Substitutions in a nanobody designed against a bacterial formylmethanofuran dehydrogenase subunit E domain-containing protein

Target sequence: MSDLQQIARSTAPIVLHDELAAFLGFTPHLSYTLEDAGKFAGHLCPTVATAFEMARRALLELWADQTPERGHIKVDVASQPDSFANGPLAQVIGFVTGAAGVTGFKGIAGRFNRQNLLHFDANLTPFGSVTFTRTDTGAAVRISALGERIPGEPDMAPNMRAALSGDAEALRRFQAAWARRVKFVVEHPEQILDVQHLNPTGSRS

Starting nanobody sequence: QVQLVESGGALVQPGGSLRLSCAASGFTIIIPYMRWYRQAPGKEREWVAGMNLVNSDISYEDSVKGRFTISRDDARNTVYLQMNSLKPEDTAVYYCNVRTLRQYWGQGTQVTVSS

Computed backbone of the complex, before any changes:
């Protein structure tokens, strides 16, 4: 098992109650692993891990010691969908929270709608932040990813280039450095996430 | 109040067996995952095994795979670590860990494998 595979499997999942899944007789509780997020995104990188931990932190801030309800979260991502890492970030957050755009599940008999819960807003700041709002209470939190706080790996880029040219030892060193960056995110999310509680009207409190 | 209580640590000879227990109490939400970590003197704490309590998936660190077995008793809200074929390098303080939306650690139980 590679270092990255071990990190993906050893990271605690996020569990949510999902009233739609319960209603349809699938399961009342959904468990989302970091490995699941990696499969969904097609790769496991610091951005995918950060998105996963942003979702976990938002659910903590909004539900505290209660099981979160999937699909009861509005997600507003700062900047455009195609800005830098916003694509993978939003995909993972939507995967966990159930928040979707216009292509989301339309619901059943006016219930369980997943549409219009995930948006991109060019006017939100700072870049790299996501605002999570409970749709039932209006409680909101803004979480910013401070990726620069992940310890640097100065040999990672040279090793990556050498690996792409067939250097197997450089490949092992690159993969180890990559895994260390992902590991830092999931083990020390408090060092890379900034949390700002908002009023129900979205103003800073 | 949330508590994690480990038990079962002891001194054993190489090749021996132990069963560790981790009893969880005071949680108001579903415990999604229970993990075992260990820390040998002078080393970083390392992950050993984990069980997803929602779907029953189990994972082991490579050096313990085939020797250690994690299991659960839902009626007692307890997870076990059966450790067989113990080696001197398994000597460590073993910690139970639960991560819900918050992270919780037990106080640890000492396992010593020595002739």
């Amino acid at each position: 098992m590679s270092d990255l595979q071990q990190i993906a499997r050893s990271t605690a999942p996020i569990v949510l109650h999902d009233e739609l899944a319960a209603f349809l007789g699938f399961t009342p509780h959904l468990s989302y692993t970091l490995e699941d997020a990696g499969k969904f995104a097609g790769h496991l990188c610091p951005t995918v891990a950060t998105a996963f931990e942003m979702a976990r932190r938002a659910l903590l801030e909004l539900w505290a010691d209660q099981t979160p309800e999937r699909g009861h979260i509005k997600v507003d991502v700062a900047s455009q969908p195609d800005s830098f890492a916003n694509g993978p970030l939003a995909q993972v957050i939507g995967f966990v929270t159930g928040a979707a755009g216009v292509t989301g599940f339309k619901g059943i008999a006016g219930r369980f709608n997943r549409q219009n819960l995930l948006h991109f807003d060019a006017n939100l700041t700072p870049f790299g932040s996501v605002t999570f709002t409970r749709t039932d209470t209006g409680a909101a939190v803004r979480i910013s990813a401070l990726g620069e706080r992940i310890p640097g790996e100065p040999d990672m880029a040279p090793n990556m280039r050498a690996a792409l040219s067939g250097d197997a030892e450089a490949l092992r060193r690159f993969q180890a450095a990559w895994a260390r960056r992902v590991k830092f995110v999931v083990e020390h999310p408090e060092q890379i996430l900034d949390v700002q509680h908002l009023n129900p009207t979205g103003s800073r409190s | 109040q949330v508590q994690l209580v480990e038990s079962g640590g002891a001194l054993v000879q190489p090749g021996g067996s132990l069963r560790l227990s981790c009893a969880a109490s005071g949680f108001t939400i579903i415990i999604p995952y229970m993990r075992w970590y260990r820390q040998a003197p002078g080393k970083e704490r390392e992950w050993v095994a984990g069980m997803n309590l929602v779907n029953s998936d189990i994972s082991y660190e490579d050096s313990v795979k085939g020797r250690f077995t994690i299991s659960r008793d839902d009626a007692r809200n307890t997870v076990y670590l059966q450790m067989n074929s113990l080696k001197p390098e398994d000597t460590a303080v073993y910690y139970c860990n639960v991560r819900t939306l918050r992270q919780y650690w037990g106080q640890g139980t000492q396992v010593t494998v020595s002739s």

The site on the target, a formylmethanofuran dehydrogenase subunit E domain-containing protein, had two main parts. One ran from a helix bearing Arg9 and Ser10, through a loop at Ala12 and Pro13, to the strand residues Val15, His29 and Ser31. It was met chiefly by the nanobody's first two binding loops, CDR1 and CDR2, and by framework Trp47. The other comprised helical Arg56, Leu59 and Leu60 and the loop from Ala64 to Pro68, and was met by CDR3 and the start of CDR1.

All structures and binding outcomes were computed predictions, not measurements. Residues were numbered sequentially along each chain, without an antibody numbering scheme. Each mutant was built on the running best, initially the starting design, and compared with it.

The first mutant carried Tyr104→Phe in CDR3, where the tyrosine grazed target Asp65. The variant was predicted to be about as able to bind the target and was not kept. Phe104 made no lasting contact, suggesting that the hydroxyl contributed little in this design.

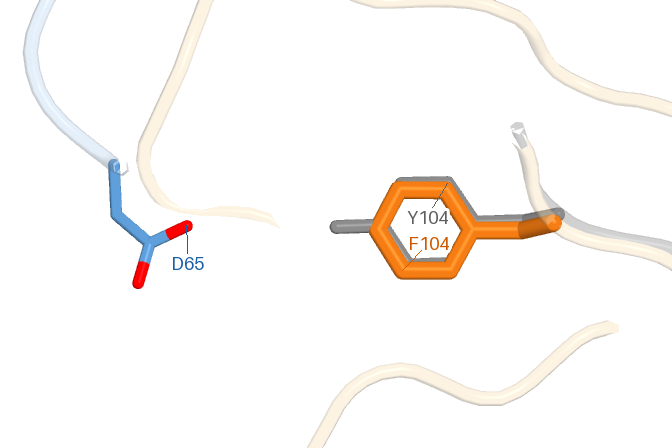
Tyr104→Phe beside target Asp65, with the old side chain in gray, the new one in orange and the target in blue. In every panel, a dashed line is a polar contact in that particular model; the text counts only contacts that most of the models share.

Ile29→Gly in CDR1 was combined with Arg99→Glu in CDR3. Ile29 had rested on target Asp65, Gln66 and Thr67, while Arg99 had lain against target Ala12 and Arg56 and formed a salt bridge with Glu53. The pair seemed to enhance predicted affinity and gave a new running best. Glu99 still touched Ala12 and now formed a salt bridge with Arg56. Gly29 only brushed the target loop, and binder Arg102 lost its salt bridge to Asp65. Relief of repulsion between two arginines may have outweighed these losses, although neither substitution was tested alone.

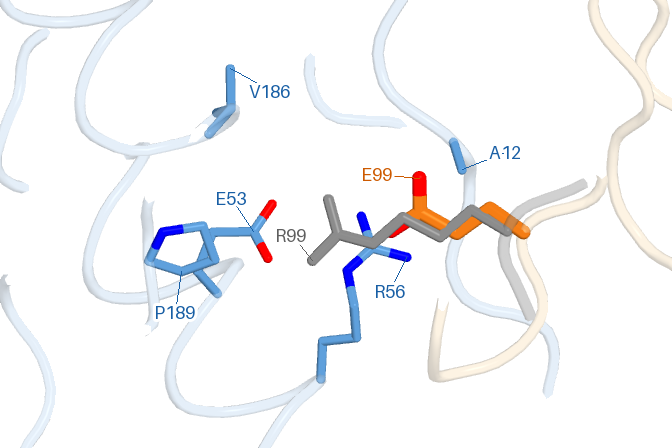
Arg99→Glu with target Ala12, Glu53 and Arg56.

Ser59→Tyr enlarged a CDR2 residue that lay against target Arg9. Predicted affinity stayed about the same, and the serine was retained. Tyr59 touched the same arginine, so the ring apparently added nothing useful.

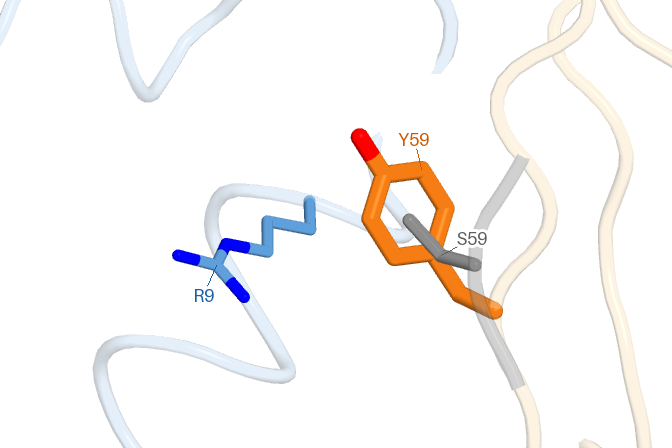
Ser59→Tyr beside target Arg9.

Thr28→Val in CDR1 was paired with Arg102→Tyr in CDR3. Thr28 had only skimmed target Asp65, and Arg102 had leaned on target Leu60. The complex was expected to form far less readily, and the mutant was discarded. No reliable binding geometry emerged, so contacts could not explain the drop or assign it to either position.

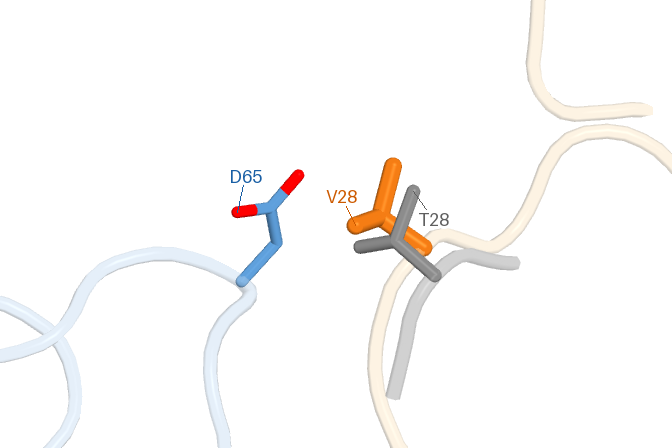
Thr28→Val beside target Asp65.

Glu99→Leu and Leu101→Glu exchanged two CDR3 side chains. Glu99 had contacted target Ala12 and paired with Arg56, while Leu101 had nestled among target Leu59, Leu60 and Pro68. Once both were made, the binder was predicted to grip far more loosely than the running best, and neither was kept. The mutant could not be placed with confidence. Putting a carboxylate into a hydrophobic patch was a likely cost, possibly compounded by loss of the salt bridge.

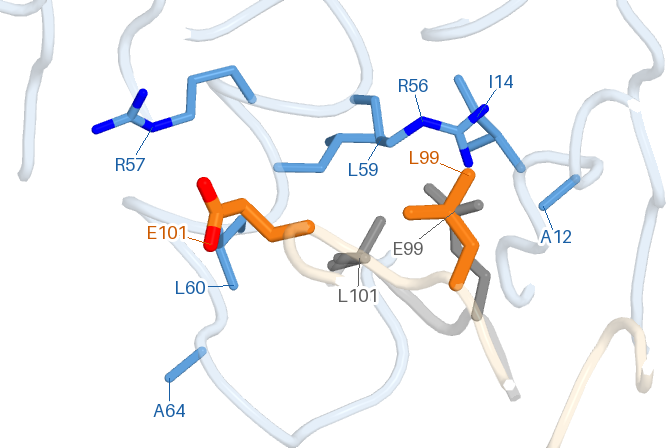
Leu101→Glu and Glu99→Leu laid onto the earlier design's pose, with target Ala12, Arg56, Leu59 and Leu60.

Tyr33→Arg replaced a CDR1 residue that covered target Ala12 and Pro13 and hydrogen-bonded to the backbone of Arg9. With this substitution, computed binding went down sharply, and the running best stood. No dependable pose was found. A flexible, charged side chain probably suited this small nonpolar surface poorly, particularly with target Arg9 nearby.

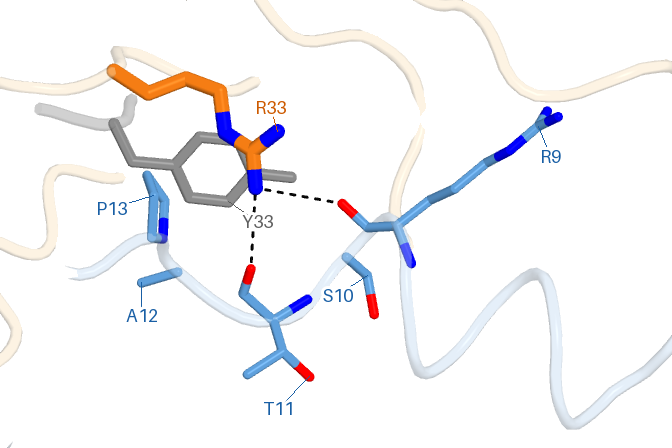
Tyr33→Arg with target residues Arg9 through Pro13.

Ile30→Val in CDR1 came with Glu99→Phe. Ile30 had touched target His29, and Glu99 had its Ala12 contact and Arg56 salt bridge. The modelled variant was about as able to bind as before and was not carried forward. Val30 still met His29, and hydrogen bonds appeared from its backbone to target Thr67 and between the backbones of binder Gly29 and target Asp65. Phe99 lay against Ala12 and Arg56. The salt bridge thus appeared replaceable, perhaps because aromatic rings can interact favorably with arginine, or because the new hydrogen bonds compensated.

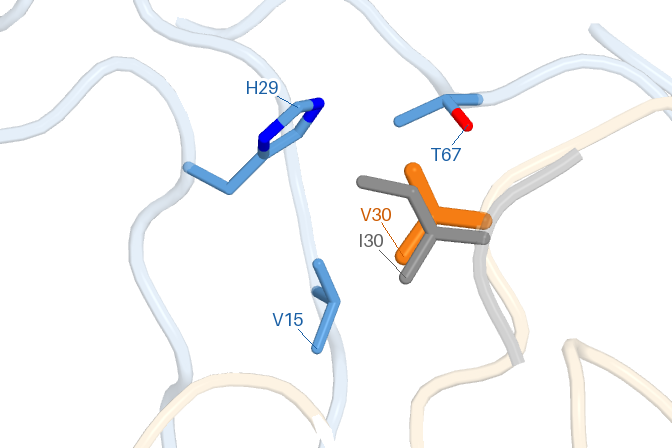
Ile30→Val with target Val15, His29 and Thr67.

Tyr33→Phe removed the hydroxyl from the residue bonded to the target Arg9 backbone, and the accompanying Asn55→Ser altered a CDR2 residue with no persistent target contact. Together they seemed to enhance computed affinity, and both entered the running best. Phe33 lost the hydrogen bond but stayed on target Ala12 and Pro13, while Ser55 remained unengaged. No new contact explained the gain, though the hydrogen bond may not have repaid the cost of stripping water from the hydroxyl.

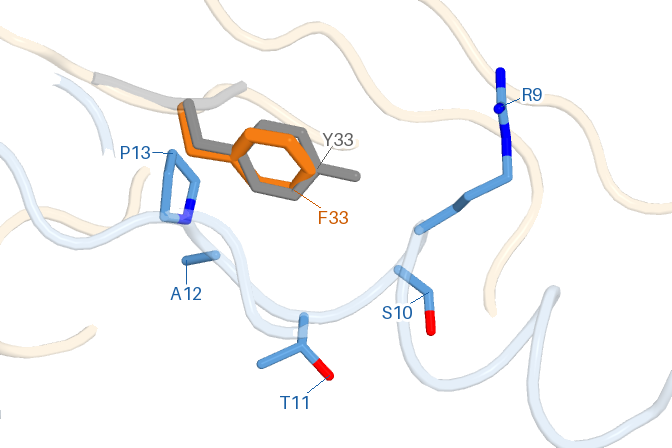
Tyr33→Phe with target residues Arg9 through Pro13.

The reversion Phe33→Tyr was combined with Tyr104→Arg. Phe33 had covered target Ala12 and Pro13, and Tyr104 by now hydrogen-bonded to target Asp65. Predicted affinity went down, and the mutant was set aside. Tyr33 had regained its bond to the target Arg9 backbone and Arg104 formed a salt bridge with Asp65. Such polar contacts compete with water and need not yield a net gain, but the cost could not be assigned to one substitution.

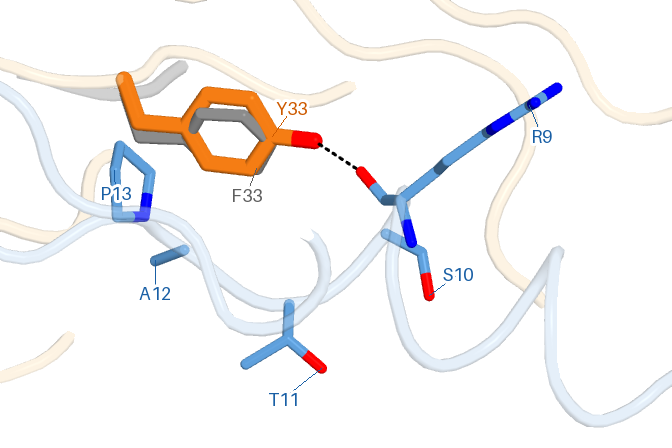
Phe33→Tyr with target residues Arg9 through Pro13.

Val54→Ile lengthened a CDR2 side chain that sat on target Val15 and Ser31. The complex was predicted to form more readily, making this mutant the running best. Ile54 retained only the Ser31 contact, and binder Trp47 no longer touched target Gln6, so the contacts did not account for the improvement.

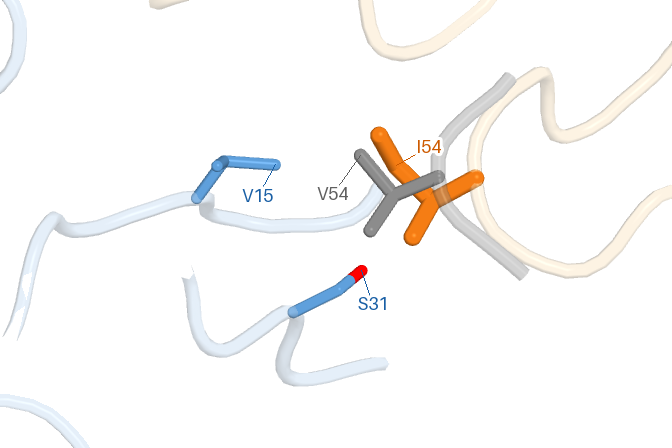
Val54→Ile with target Val15 and Ser31.

Leu101→Phe introduced an aromatic ring where the leucine met target Leu59, Leu60 and Pro68. The binder was expected to hold the target far more loosely than the running best did, and the leucine stayed. The complex had no well-defined arrangement. Because both side chains are hydrophobic, the patch probably selected for size and shape as well.

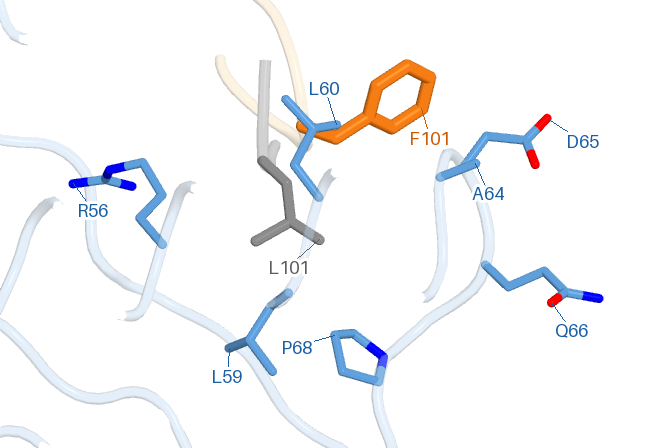
Leu101→Phe with target Leu59, Leu60, Pro68 and their neighbors.

Ile30→Tyr and Ile54→Tyr replaced residues touching target His29 and Ser31, respectively. With both applied, predicted binding fell steeply, and both isoleucines were retained. No convincing pose remained. One or both rings may have been too bulky to fit against the target strand.

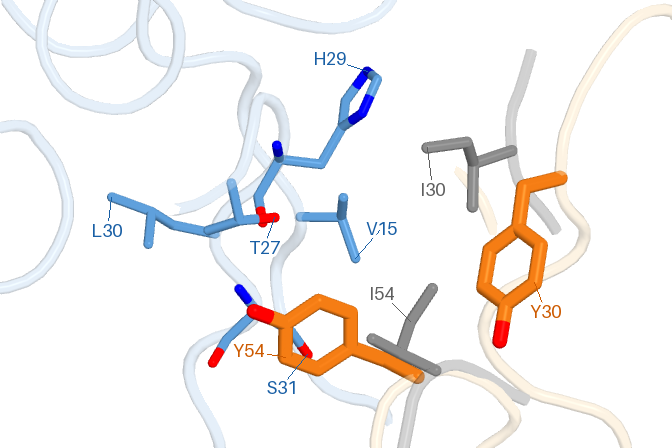
Ile54→Tyr and Ile30→Tyr laid onto the earlier design's pose, with target Val15, His29 and Ser31.

Ile58→Thr changed a CDR2 residue that had no stable contact with the target. The variant was predicted to be better able to bind and became the running best. The backbone of Thr58 hydrogen-bonded to target Arg9, and binder Asp57 came to rest against the same arginine. Since neither contact used the threonine side chain, the effect was plausibly indirect, through a shift in this stretch of CDR2.

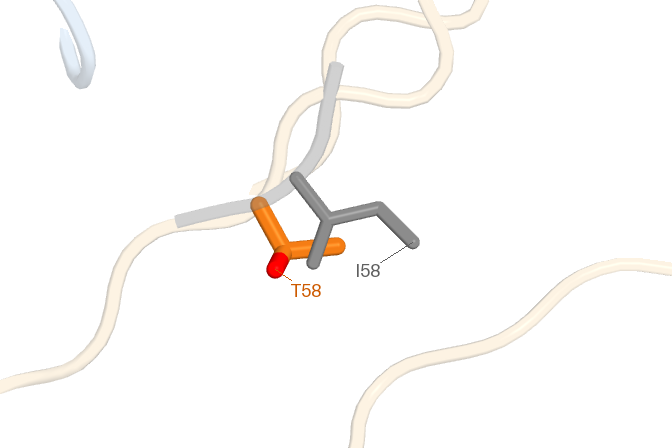
Ile58→Thr, with no target residue close enough to be drawn.

Phe33→Tyr was next paired with Asp57→Val in CDR2. Phe33 now spanned target Ser10 through Pro13, and Asp57 formed a salt bridge with target Arg9. The pair seemed to diminish modelled affinity greatly and was rejected. Tyr33 bonded to the Arg9 backbone but otherwise touched only Ala12 and Pro13, and Val57 was disengaged. Binder Pro32 and Asn52 lost contact with target Pro13, although Trp47 regained target Gln6. The missing salt bridge and looser packing around Pro13 could both have contributed.

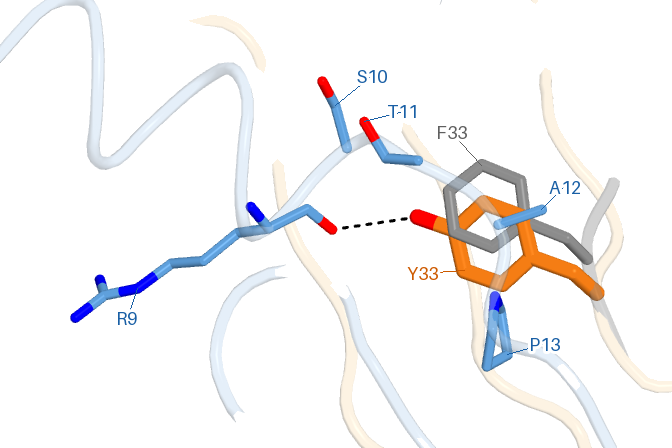
Phe33→Tyr with target residues Arg9 through Pro13.

Arg35→Asn in CDR1 was combined with Tyr104→Asp. Arg35 had hydrogen-bonded to the backbone of target Ser10, and Tyr104 to target Asp65. The complex was computed to form far less readily, leaving the running best unchanged. Its geometry was uncertain, but asparagine may have been too short to reach Ser10, and aspartate may have repelled Asp65.

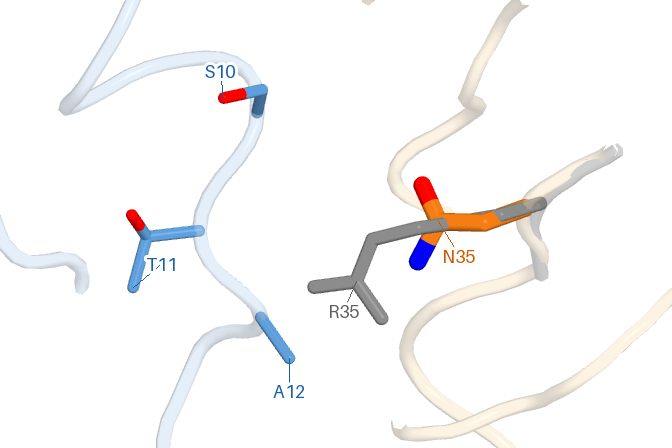
Arg35→Asn laid onto the earlier design's pose, with target Ser10, Thr11 and Ala12.

Thr28→Asn accompanied Leu101→Glu. Thr28 at this stage hydrogen-bonded to the backbone of target Asp65, and Leu101 still lay on target Leu59, Leu60 and Pro68. The predicted grip was far looser than that of the running best, and the mutant was dropped. It adopted no trustworthy pose, like the earlier mutant containing Glu101, which strengthened the inference that this patch disfavored a negative charge.

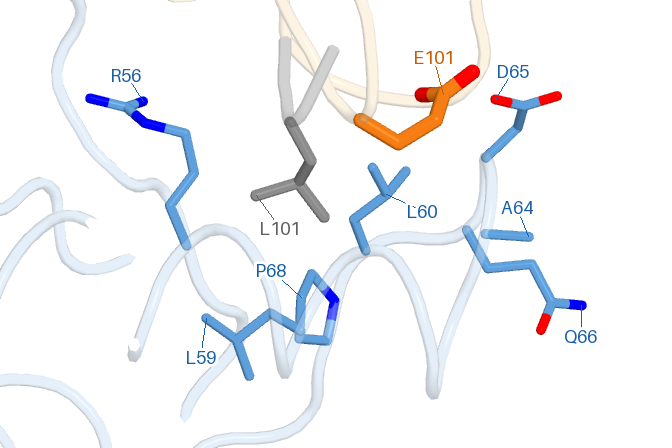
Leu101→Glu laid onto the earlier design's pose, with target Leu59, Leu60 and Pro68.

Gly29→Val and Phe33→Met were made together in CDR1. Gly29 had no consistent contact, whereas Phe33 lay along target Ser10 through Pro13. Predicted binding went up, and both substitutions were kept. Val29 reached target Gln66 and Thr67, Met33 covered Ser10, Ala12 and Pro13, and binder Ile30 gained a contact with target Val15. Restored packing at position 29 and a more adaptable nonpolar side chain at position 33 may each have helped.

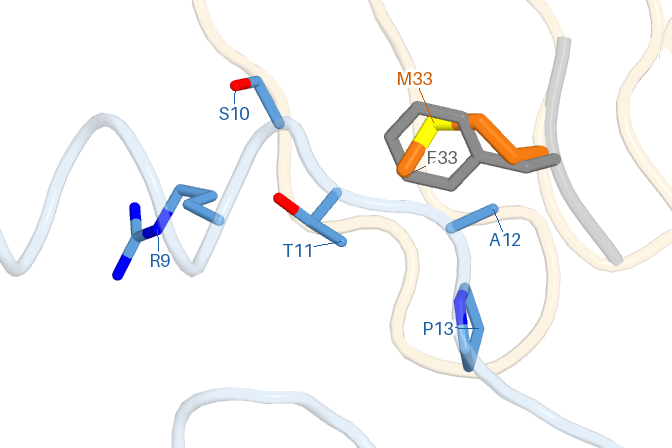
Phe33→Met with target residues Arg9 through Pro13.

This mutant was the best design overall, with a confidently modelled interface and far better predicted binding than the start. Its net substitutions were Ile29→Val, Tyr33→Met, Val54→Ile, Asn55→Ser, Ile58→Thr and Arg99→Glu.

Final nanobody sequence: QVQLVESGGALVQPGGSLRLSCAASGFTVIIPMMRWYRQAPGKEREWVAGMNLISSDTSYEDSVKGRFTISRDDARNTVYLQMNSLKPEDTAVYYCNVETLRQYWGQGTQVTVSS

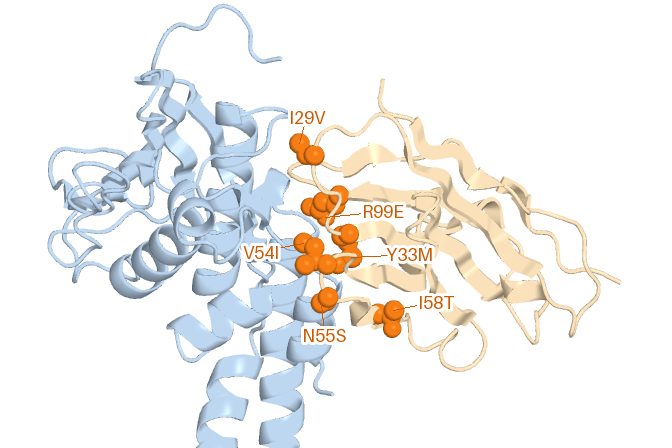
The whole final complex, with the target in pale blue, the binder in pale orange and side chains that differ from the start as orange spheres.

Overall, the predictions favored moderately sized nonpolar side chains on the target's uncharged surfaces. These were binder Leu101 on target Leu59, Leu60 and Pro68, and methionine or phenylalanine at binder position 33 over target Ala12 and Pro13. Branched aliphatic residues at binder positions 29, 30 and 54 completed the packing against target Thr67, His29 and Ser31, respectively.

Around these contacts, the favored designs complemented the target's charges and backbone. Binder Glu99 faced target Arg56, although phenylalanine was tolerated there alongside Val30. Binder Asp57, with threonine next to it, met target Arg9, binder Arg35 reached the target Ser10 backbone, and binder Arg102 and Tyr104 engaged target Asp65.

The clearest things to avoid, according to the predictions, were arginine at binder position 33 and phenylalanine at 101, each tested alone. Paired substitutions also argued, less directly, against glutamate at 101, arginine at 99, tyrosine at 33, tyrosines at both 30 and 54, and removal of Arg35, Asp57 or Arg102. An added hydrogen bond or salt bridge was not in itself a sign of better predicted binding.